# Fitting antibody loops to the FKBP-type domain of trigger factor

This site asks a binder to cover aromatic and aliphatic side chains while accommodating the charges and exposed backbone around them. Burying nonpolar surface usually pays, but stripping water from a polar group costs energy unless it finds another partner. The target is the FKBP-type PPIase domain of trigger factor from Ehrlichia ruminantium, and the binder is an antibody Fv. All structures and binding effects here are computed, not measured.

Target sequence: GDKVVVDYQNRIKGKMLKGGDTKDLAVIVGRGLVLKDFEDQLIGMKIGESKSFPIQFPDNYGVAYLVGKSADVSVTVKNIFMMKAI

Starting design: VH: EVQLVQSGAEVKKPGASVKVSCKASGYTFTDYYIHWVRQAPGQGLEWIGGILPKNGKAKYRQKFQGRVTMTADTSTSTVYMELSSLRSEDTAVYYCARDPYGIDNPFPENPEEVWGQGTLVTVSS VL: DVQVTQSPSSLSASVGDRVTITCRSSQSLQDFFKTNLLSWYLHKPGKAPQLLIYEASKRQSGVPDRFSGSGSGTDFTLTISSLQPEDFATYYCMQNFLKPFTFGQGTKVEIK

Backbone model:
């Protein structure tokens, strides 16, 4: 449920995609607002930490050129905001 | 010029099947999903499913699963949608539409969505 | 499945009026590239639907400047800045973030 603000880069086969270098993206972990594999990688990261990992787009993804593709993601956590339940 | 031309209107009885064709021209047929959308009288637009001709794989809305089959014939550049066990509520205009994004064309500057002219399917006793 | 809901279901307006239609999604439609995968369509009886706005705010080629889209995440708006006689139609939003794609229930824009 925490809000995480990240910078990230996405590459397919070593090439950065248009829009794949994003700063200050806000992600609310556990809400299913982005790909689950990406959200899972953010769990336990600290402010200032960088991590690189692959993600898989699902076969029901809406954007044709991403269906079933794997992207290499590099992410840096900029901020973490604790969100109160209730 | 990208075009989708659909087969003509059909009148069917409940329990029958209908197969609507959608012939594509003017682009690389195998590179784009074809979607099917319908509109029943007095109702909104409803996505039925979509197929990628390159591999023949289709995804369907759950309410149609088991009753709908989408196929593609690459030799004639034609997609088919077959709907079985027809009911009166299946009366609708059925459209095919080409996805604006190709499977190998990331972030096109001018995506083009193309629709067929529509096919009226009437289910009546 | 992702649900999208439009408001209002119908409205009456005069030529020259500013018209605003909203669309709300059950989950964010913003992808990794900050692209909002929400489209707006115009539909008239007897004709195929016409794409007006894609990616929430981008106008399809040939669509007049009076049509604009805005919003991000879960809340989106279609605006017609000065309604013309040819704009009386039913408008739909559609999410294309995840299959199955889903349409809003439609907004019928009628002559007052």

Numbering is sequential along each chain and follows no antibody scheme. Each candidate is made from, and compared with, the best design so far.

## Heavy CDR3 and the edges of the site

The first candidate changes heavy glutamate 109 to aspartate, and predicted affinity stays about the same. Glutamate has no stable partner, whereas aspartate forms a salt bridge with target Lys18. Heavy Phe107 meanwhile loses its packing against target Leu17 and Lys18, which may cancel the gain. The change is not kept.

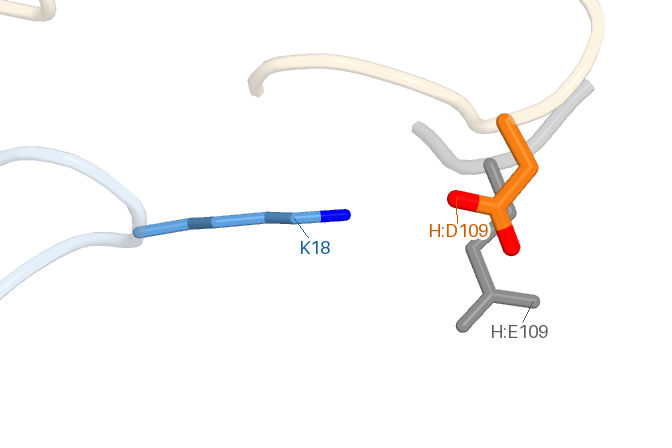
Heavy glutamate 109 to aspartate beside target Lys18, with the old side chain gray, the new one orange and the target blue. Throughout, dashed lines are the polar contacts of just the one model drawn; the text goes by what most predictions agree on, which may be fewer bonds.

Changing light lysine 34 to glycine is also neutral in the calculation and is dropped. Lysine lies against target Thr22 and Leu25, while glycine only grazes target Tyr8 and Leu25. Either that packing is worth little, or new contacts from light Gln27 and Phe97 to target Leu33 compensate.

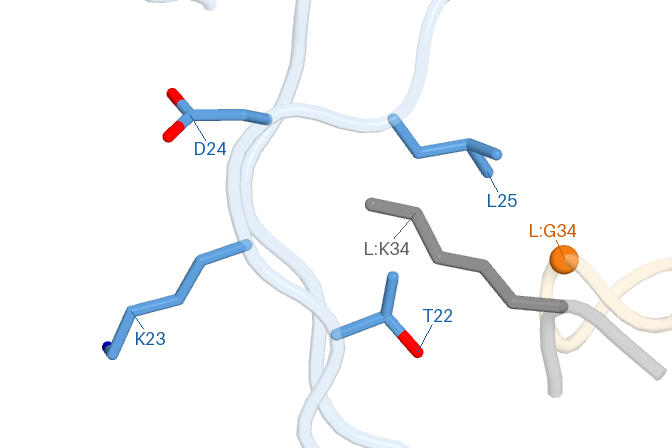
Light lysine 34 to glycine, with target Thr22 through Leu25.

Heavy proline 106 to isoleucine leaves predicted binding essentially unchanged. Both side chains rest on target Tyr65, which seems to accept either nonpolar shape. Proline stays.

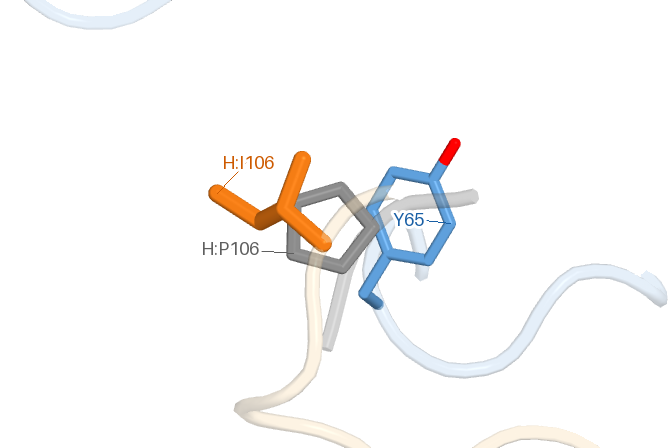
Heavy proline 106 to isoleucine beside target Tyr65.

The next candidate combines heavy tyrosine 33 to phenylalanine, heavy asparagine 105 to aspartate, heavy phenylalanine 107 to leucine and light lysine 99 to methionine. Predicted affinity decreases, and the set is discarded. Heavy Phe33 keeps target Ala64 and adds Val67, heavy residue 105 still only brushes target Tyr65, and light Met99 preserves the backbone hydrogen bonds to target Asn60. However, heavy Leu107 gives up target Leu17 and Tyr65, and light Lys58 ends up near the like charge of target Lys18. No single change can be blamed.

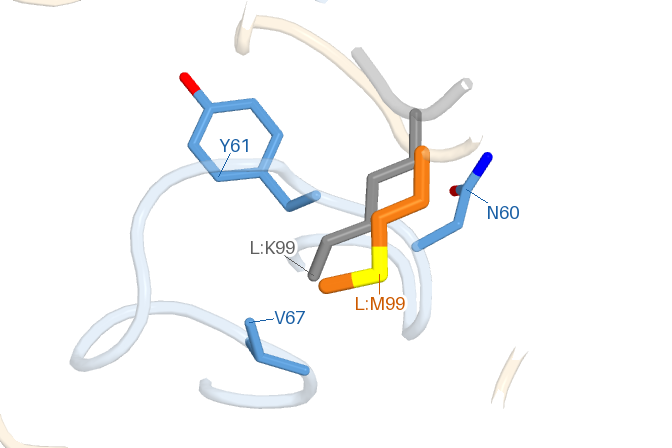
Light lysine 99 to methionine, with target Asn60, Tyr61 and Val67.

Taken alone, heavy phenylalanine 107 to leucine makes little difference to predicted affinity and is not kept. The smaller side chain again holds target Lys18 while losing Leu17 and Tyr65, so that loss by itself seems insufficient to explain the previous result.

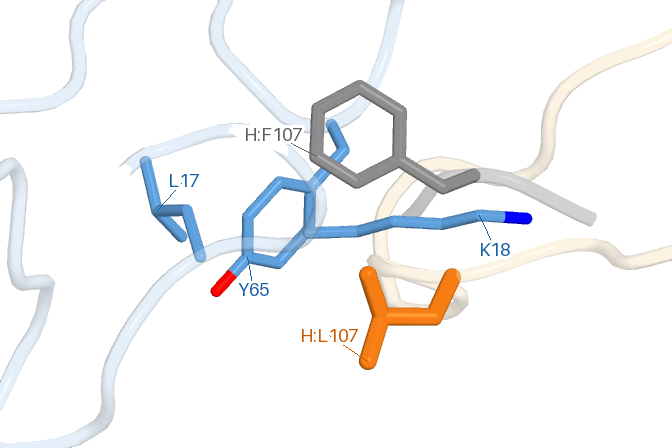
Heavy phenylalanine 107 to leucine, with target Leu17, Lys18 and Tyr65.

## Light CDR1 around target Tyr8

Light phenylalanine 32 to glutamate is predicted to diminish binding, so phenylalanine stays. The ring sits in a hydrophobic pocket formed by target Tyr8, Val34, Leu35, Phe38, Ile55 and Phe57. Glutamate retains the backbone hydrogen bond to target Tyr8 but packs only against Leu35 and Phe38. The likely costs are lost nonpolar contact and a charge in oily surroundings.

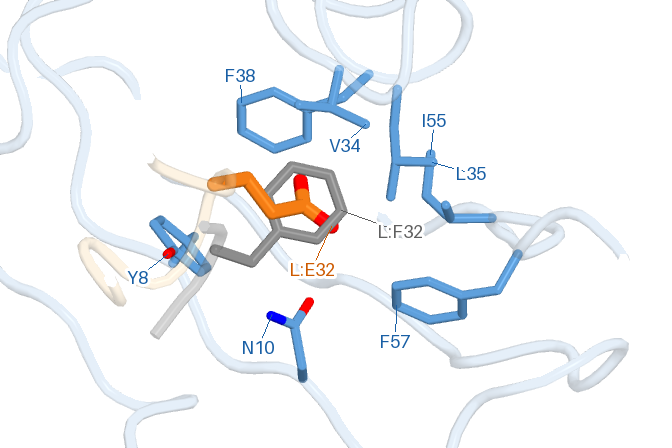
Light phenylalanine 32 to glutamate among target Tyr8, Val34, Leu35, Phe38, Ile55 and Phe57.

With light glutamine 30 to arginine, predicted affinity increases slightly. Glutamine hardly reaches target Leu33, whereas the longer arginine lies against target Leu25, and the backbone of light Phe32 gains a hydrogen bond to target Asn10. The loop may be seated a little better, and this becomes the best design so far.

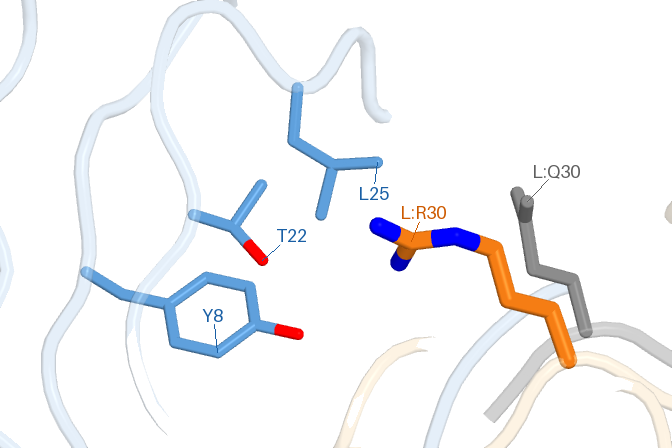
Light glutamine 30 to arginine, with target Tyr8, Thr22 and Leu25.

## The target's Gly62 to Tyr65 stretch and its neighbors

Heavy asparagine 105 to glutamate, together with light phenylalanine 101 to tyrosine in CDR3, is predicted to boost binding. Both are carried forward. Heavy residue 105 remains in marginal contact with target Tyr65. Light Tyr101 keeps the ring against target Gly62 and adds a hydrogen bond to its backbone. A hydroxyl satisfying exposed backbone is a plausible source of the gain, although neither change is tested alone.

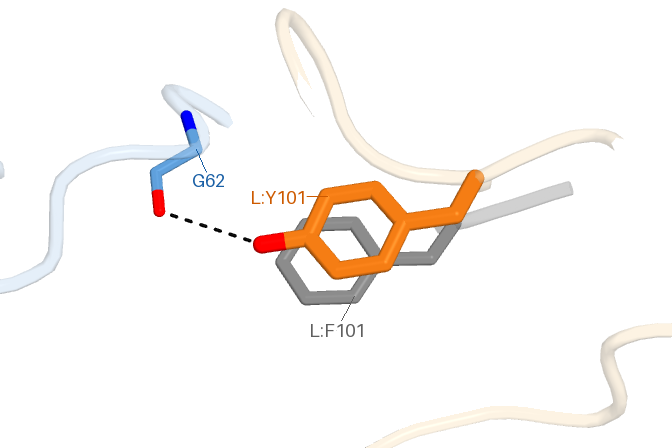
Light phenylalanine 101 to tyrosine beside target Gly62.

Pairing heavy isoleucine 103 to valine with light aspartate 31 to glutamine is disfavored by the calculation, and neither is kept. Isoleucine packs against target Ala64, which the shorter valine only skims. Light Gln31 engages more than aspartate does, contacting target Val34 and Leu35 and hydrogen bonding to the latter's backbone, but light Arg30 loses hydrogen bonds to target Tyr8 and Thr22. The losses apparently outweigh the local gain.

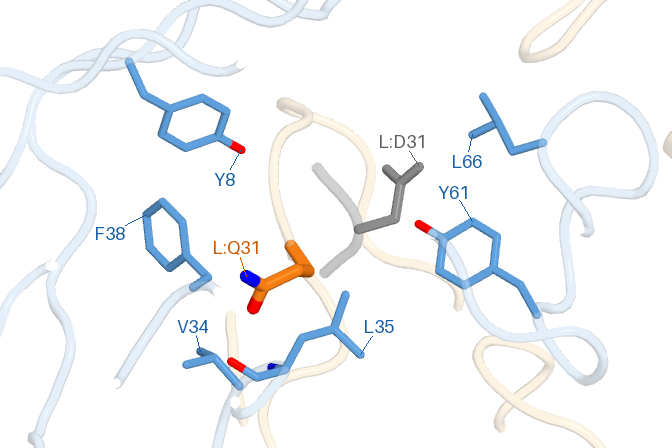
Light aspartate 31 to glutamine, with target Tyr8, Val34, Leu35 and Tyr61.

When heavy isoleucine 103 to valine comes with light tyrosine 101 to threonine, predicted affinity decreases, and this pair is dropped too. Valine again loosens the contact with target Ala64, and threonine loses both the packing and the hydrogen bond at target Gly62. Valine is common to both setbacks, which makes it a suspect without isolating its effect.

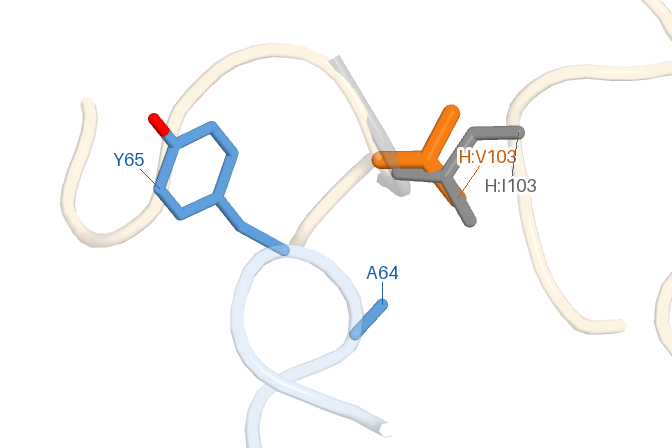
Heavy isoleucine 103 to valine beside target Ala64 and Tyr65.

## The pocket and the target's Lys18 loop

Another candidate combines heavy phenylalanine 107 to leucine, heavy glutamate 109 to aspartate, light aspartate 31 to arginine and light lysine 34 to methionine. The calculation favors it, and it becomes the best design so far. Heavy Leu107 keeps target Val63 and adds Gly19, while heavy Asp109 gains a salt bridge to target Lys18. Light Arg31 replaces glancing contacts with a backbone-to-backbone hydrogen bond to target Leu35. Light Met34 leaves target Asp21 and Thr22 to settle among Leu17, Gly19, Gly20, Phe57, Tyr61 and Leu66, a setting suited to an uncharged side chain.

The binding pose also shifts, bringing light Phe32 against target Pro58 and Tyr61. Both heavy changes are neutral alone in the starting design, so the benefit may come from the light changes or from the combination.

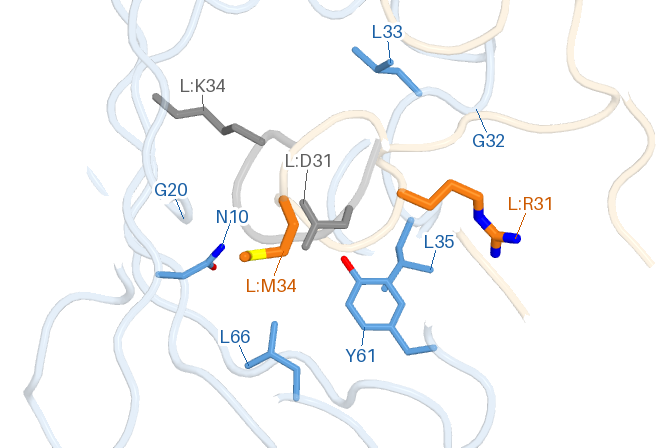
Light lysine 34 to methionine and aspartate 31 to arginine, with the old binder laid onto the new pose near target Gly20, Leu35, Tyr61 and Leu66.

Light phenylalanine 33 to asparagine is predicted to diminish binding sharply and is rejected. In the shifted pose, this ring fills the pocket, contacting target Tyr8, Val34, Phe38, Phe53, Ile55 and Val73. Asparagine keeps only a backbone hydrogen bond to target Tyr8. A small polar amide probably cannot replace so much buried nonpolar surface.

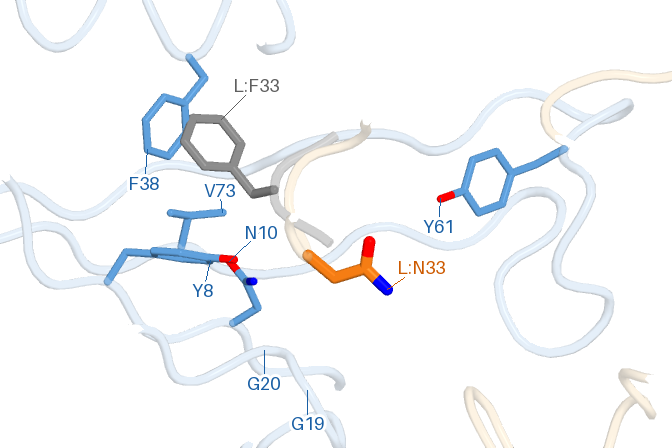
Light phenylalanine 33 to asparagine, with target Tyr8, Asn10, Phe38 and Val73.

After light methionine 34 to glycine, predicted affinity is about level, and methionine stays. All of methionine's packing disappears, while glycine makes a backbone hydrogen bond to target Tyr8. New hydrogen bonds elsewhere may compensate, but the contacts do not fully explain why so much packing is dispensable.

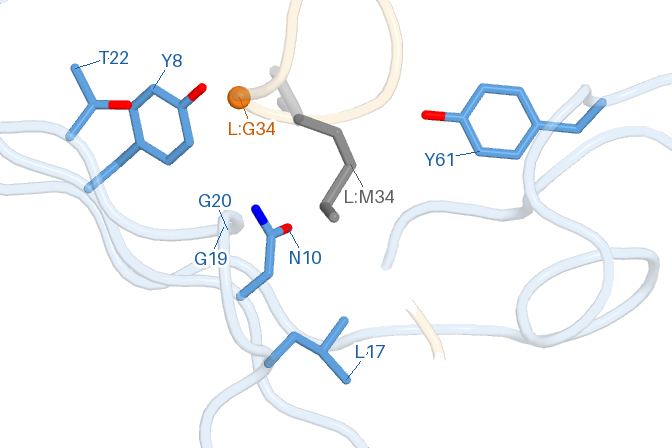
Light methionine 34 to glycine, with target Tyr8, Leu17, Gly19, Gly20 and Tyr61.

Light lysine 58 to threonine, in CDR2, is slightly favored by the calculation and is carried forward. Neither residue makes lasting contact with the target, so the effect is presumably indirect. Removing a positive charge may ease the approach to target Lys18, which gains a hydrogen bond with the backbone of heavy Pro108. On the other hand, heavy Lys59 loses its salt bridge with target Asp59.

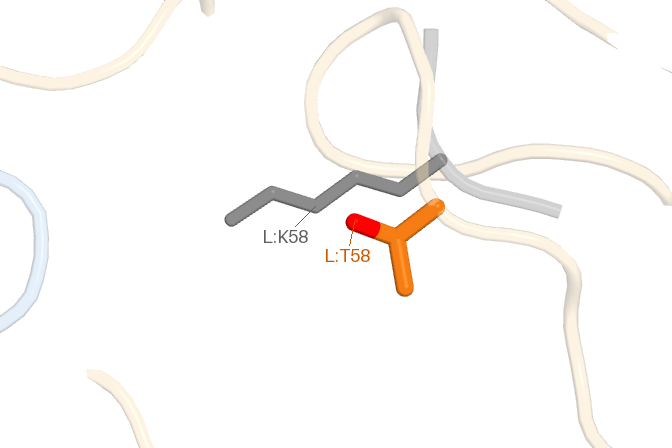
Light lysine 58 to threonine, with no target residue close enough to draw.

Changing light methionine 34 to histidine has no clear effect on predicted binding, and methionine is retained. Histidine keeps target Gly19, Phe57 and Leu66, and trades packing against Leu17 and Gly20 for hydrogen bonds to Tyr61 and the Lys18 backbone. The heavy Pro108 hydrogen bond is lost, so the exchange may simply be even.

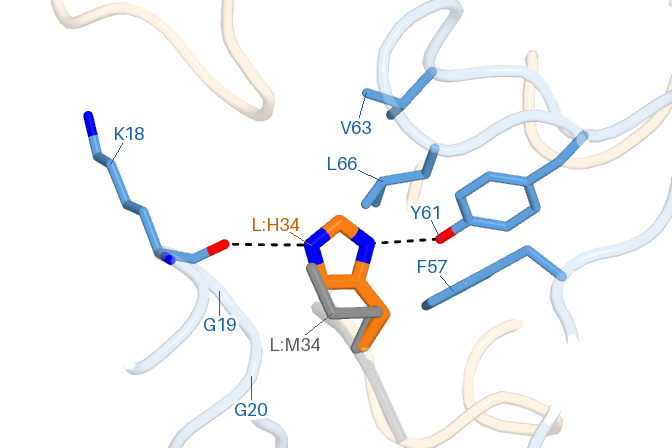
Light methionine 34 to histidine among target Lys18, Gly19, Phe57, Tyr61 and Leu66.

## The whole interface

The best design overall carries heavy Glu105, Leu107 and Asp109 with light Arg30, Arg31, Met34, Thr58 and Tyr101. Its predicted binding is far better than that of the starting design, with moderate confidence in the modelled interface.

Final design: VH: EVQLVQSGAEVKKPGASVKVSCKASGYTFTDYYIHWVRQAPGQGLEWIGGILPKNGKAKYRQKFQGRVTMTADTSTSTVYMELSSLRSEDTAVYYCARDPYGIDEPLPDNPEEVWGQGTLVTVSS VL: DVQVTQSPSSLSASVGDRVTITCRSSQSLRRFFMTNLLSWYLHKPGKAPQLLIYEASTRQSGVPDRFSGSGSGTDFTLTISSLQPEDFATYYCMQNFLKPYTFGQGTKVEIK

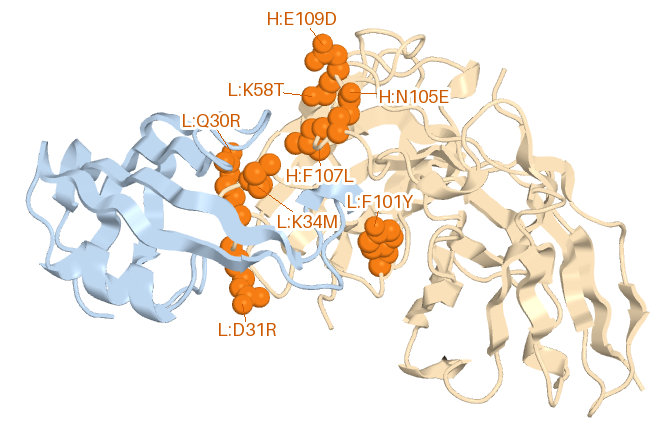
The final complex, with the target pale blue, the binder pale orange and side chains that differ from the start as orange spheres.

Above all, the predictions favor large hydrophobic rings in light CDR1: Phe33 in the pocket lined by target Tyr8, Val34, Phe53, Ile55 and Val73, and Phe32 against target Leu35, Phe57, Pro58 and Tyr61. Beside them, light Arg30 gives a small predicted benefit, offering a long side chain to target Leu25 and hydrogen bonds to Tyr8 and Thr22.

With support only from combined changes, the predictions also favor light Tyr101 at the backbone of target Gly62 and heavy Ile103 against target Ala64. Light position 34 tolerates very different side chains, and heavy positions 106 and 107 accept the nonpolar replacements tried.

The calculations argue against charged or small polar replacements for the light CDR1 rings and, less certainly, against shortening heavy Ile103 or light Tyr101. They also give little reason to rely on an added salt bridge to target Lys18 by itself.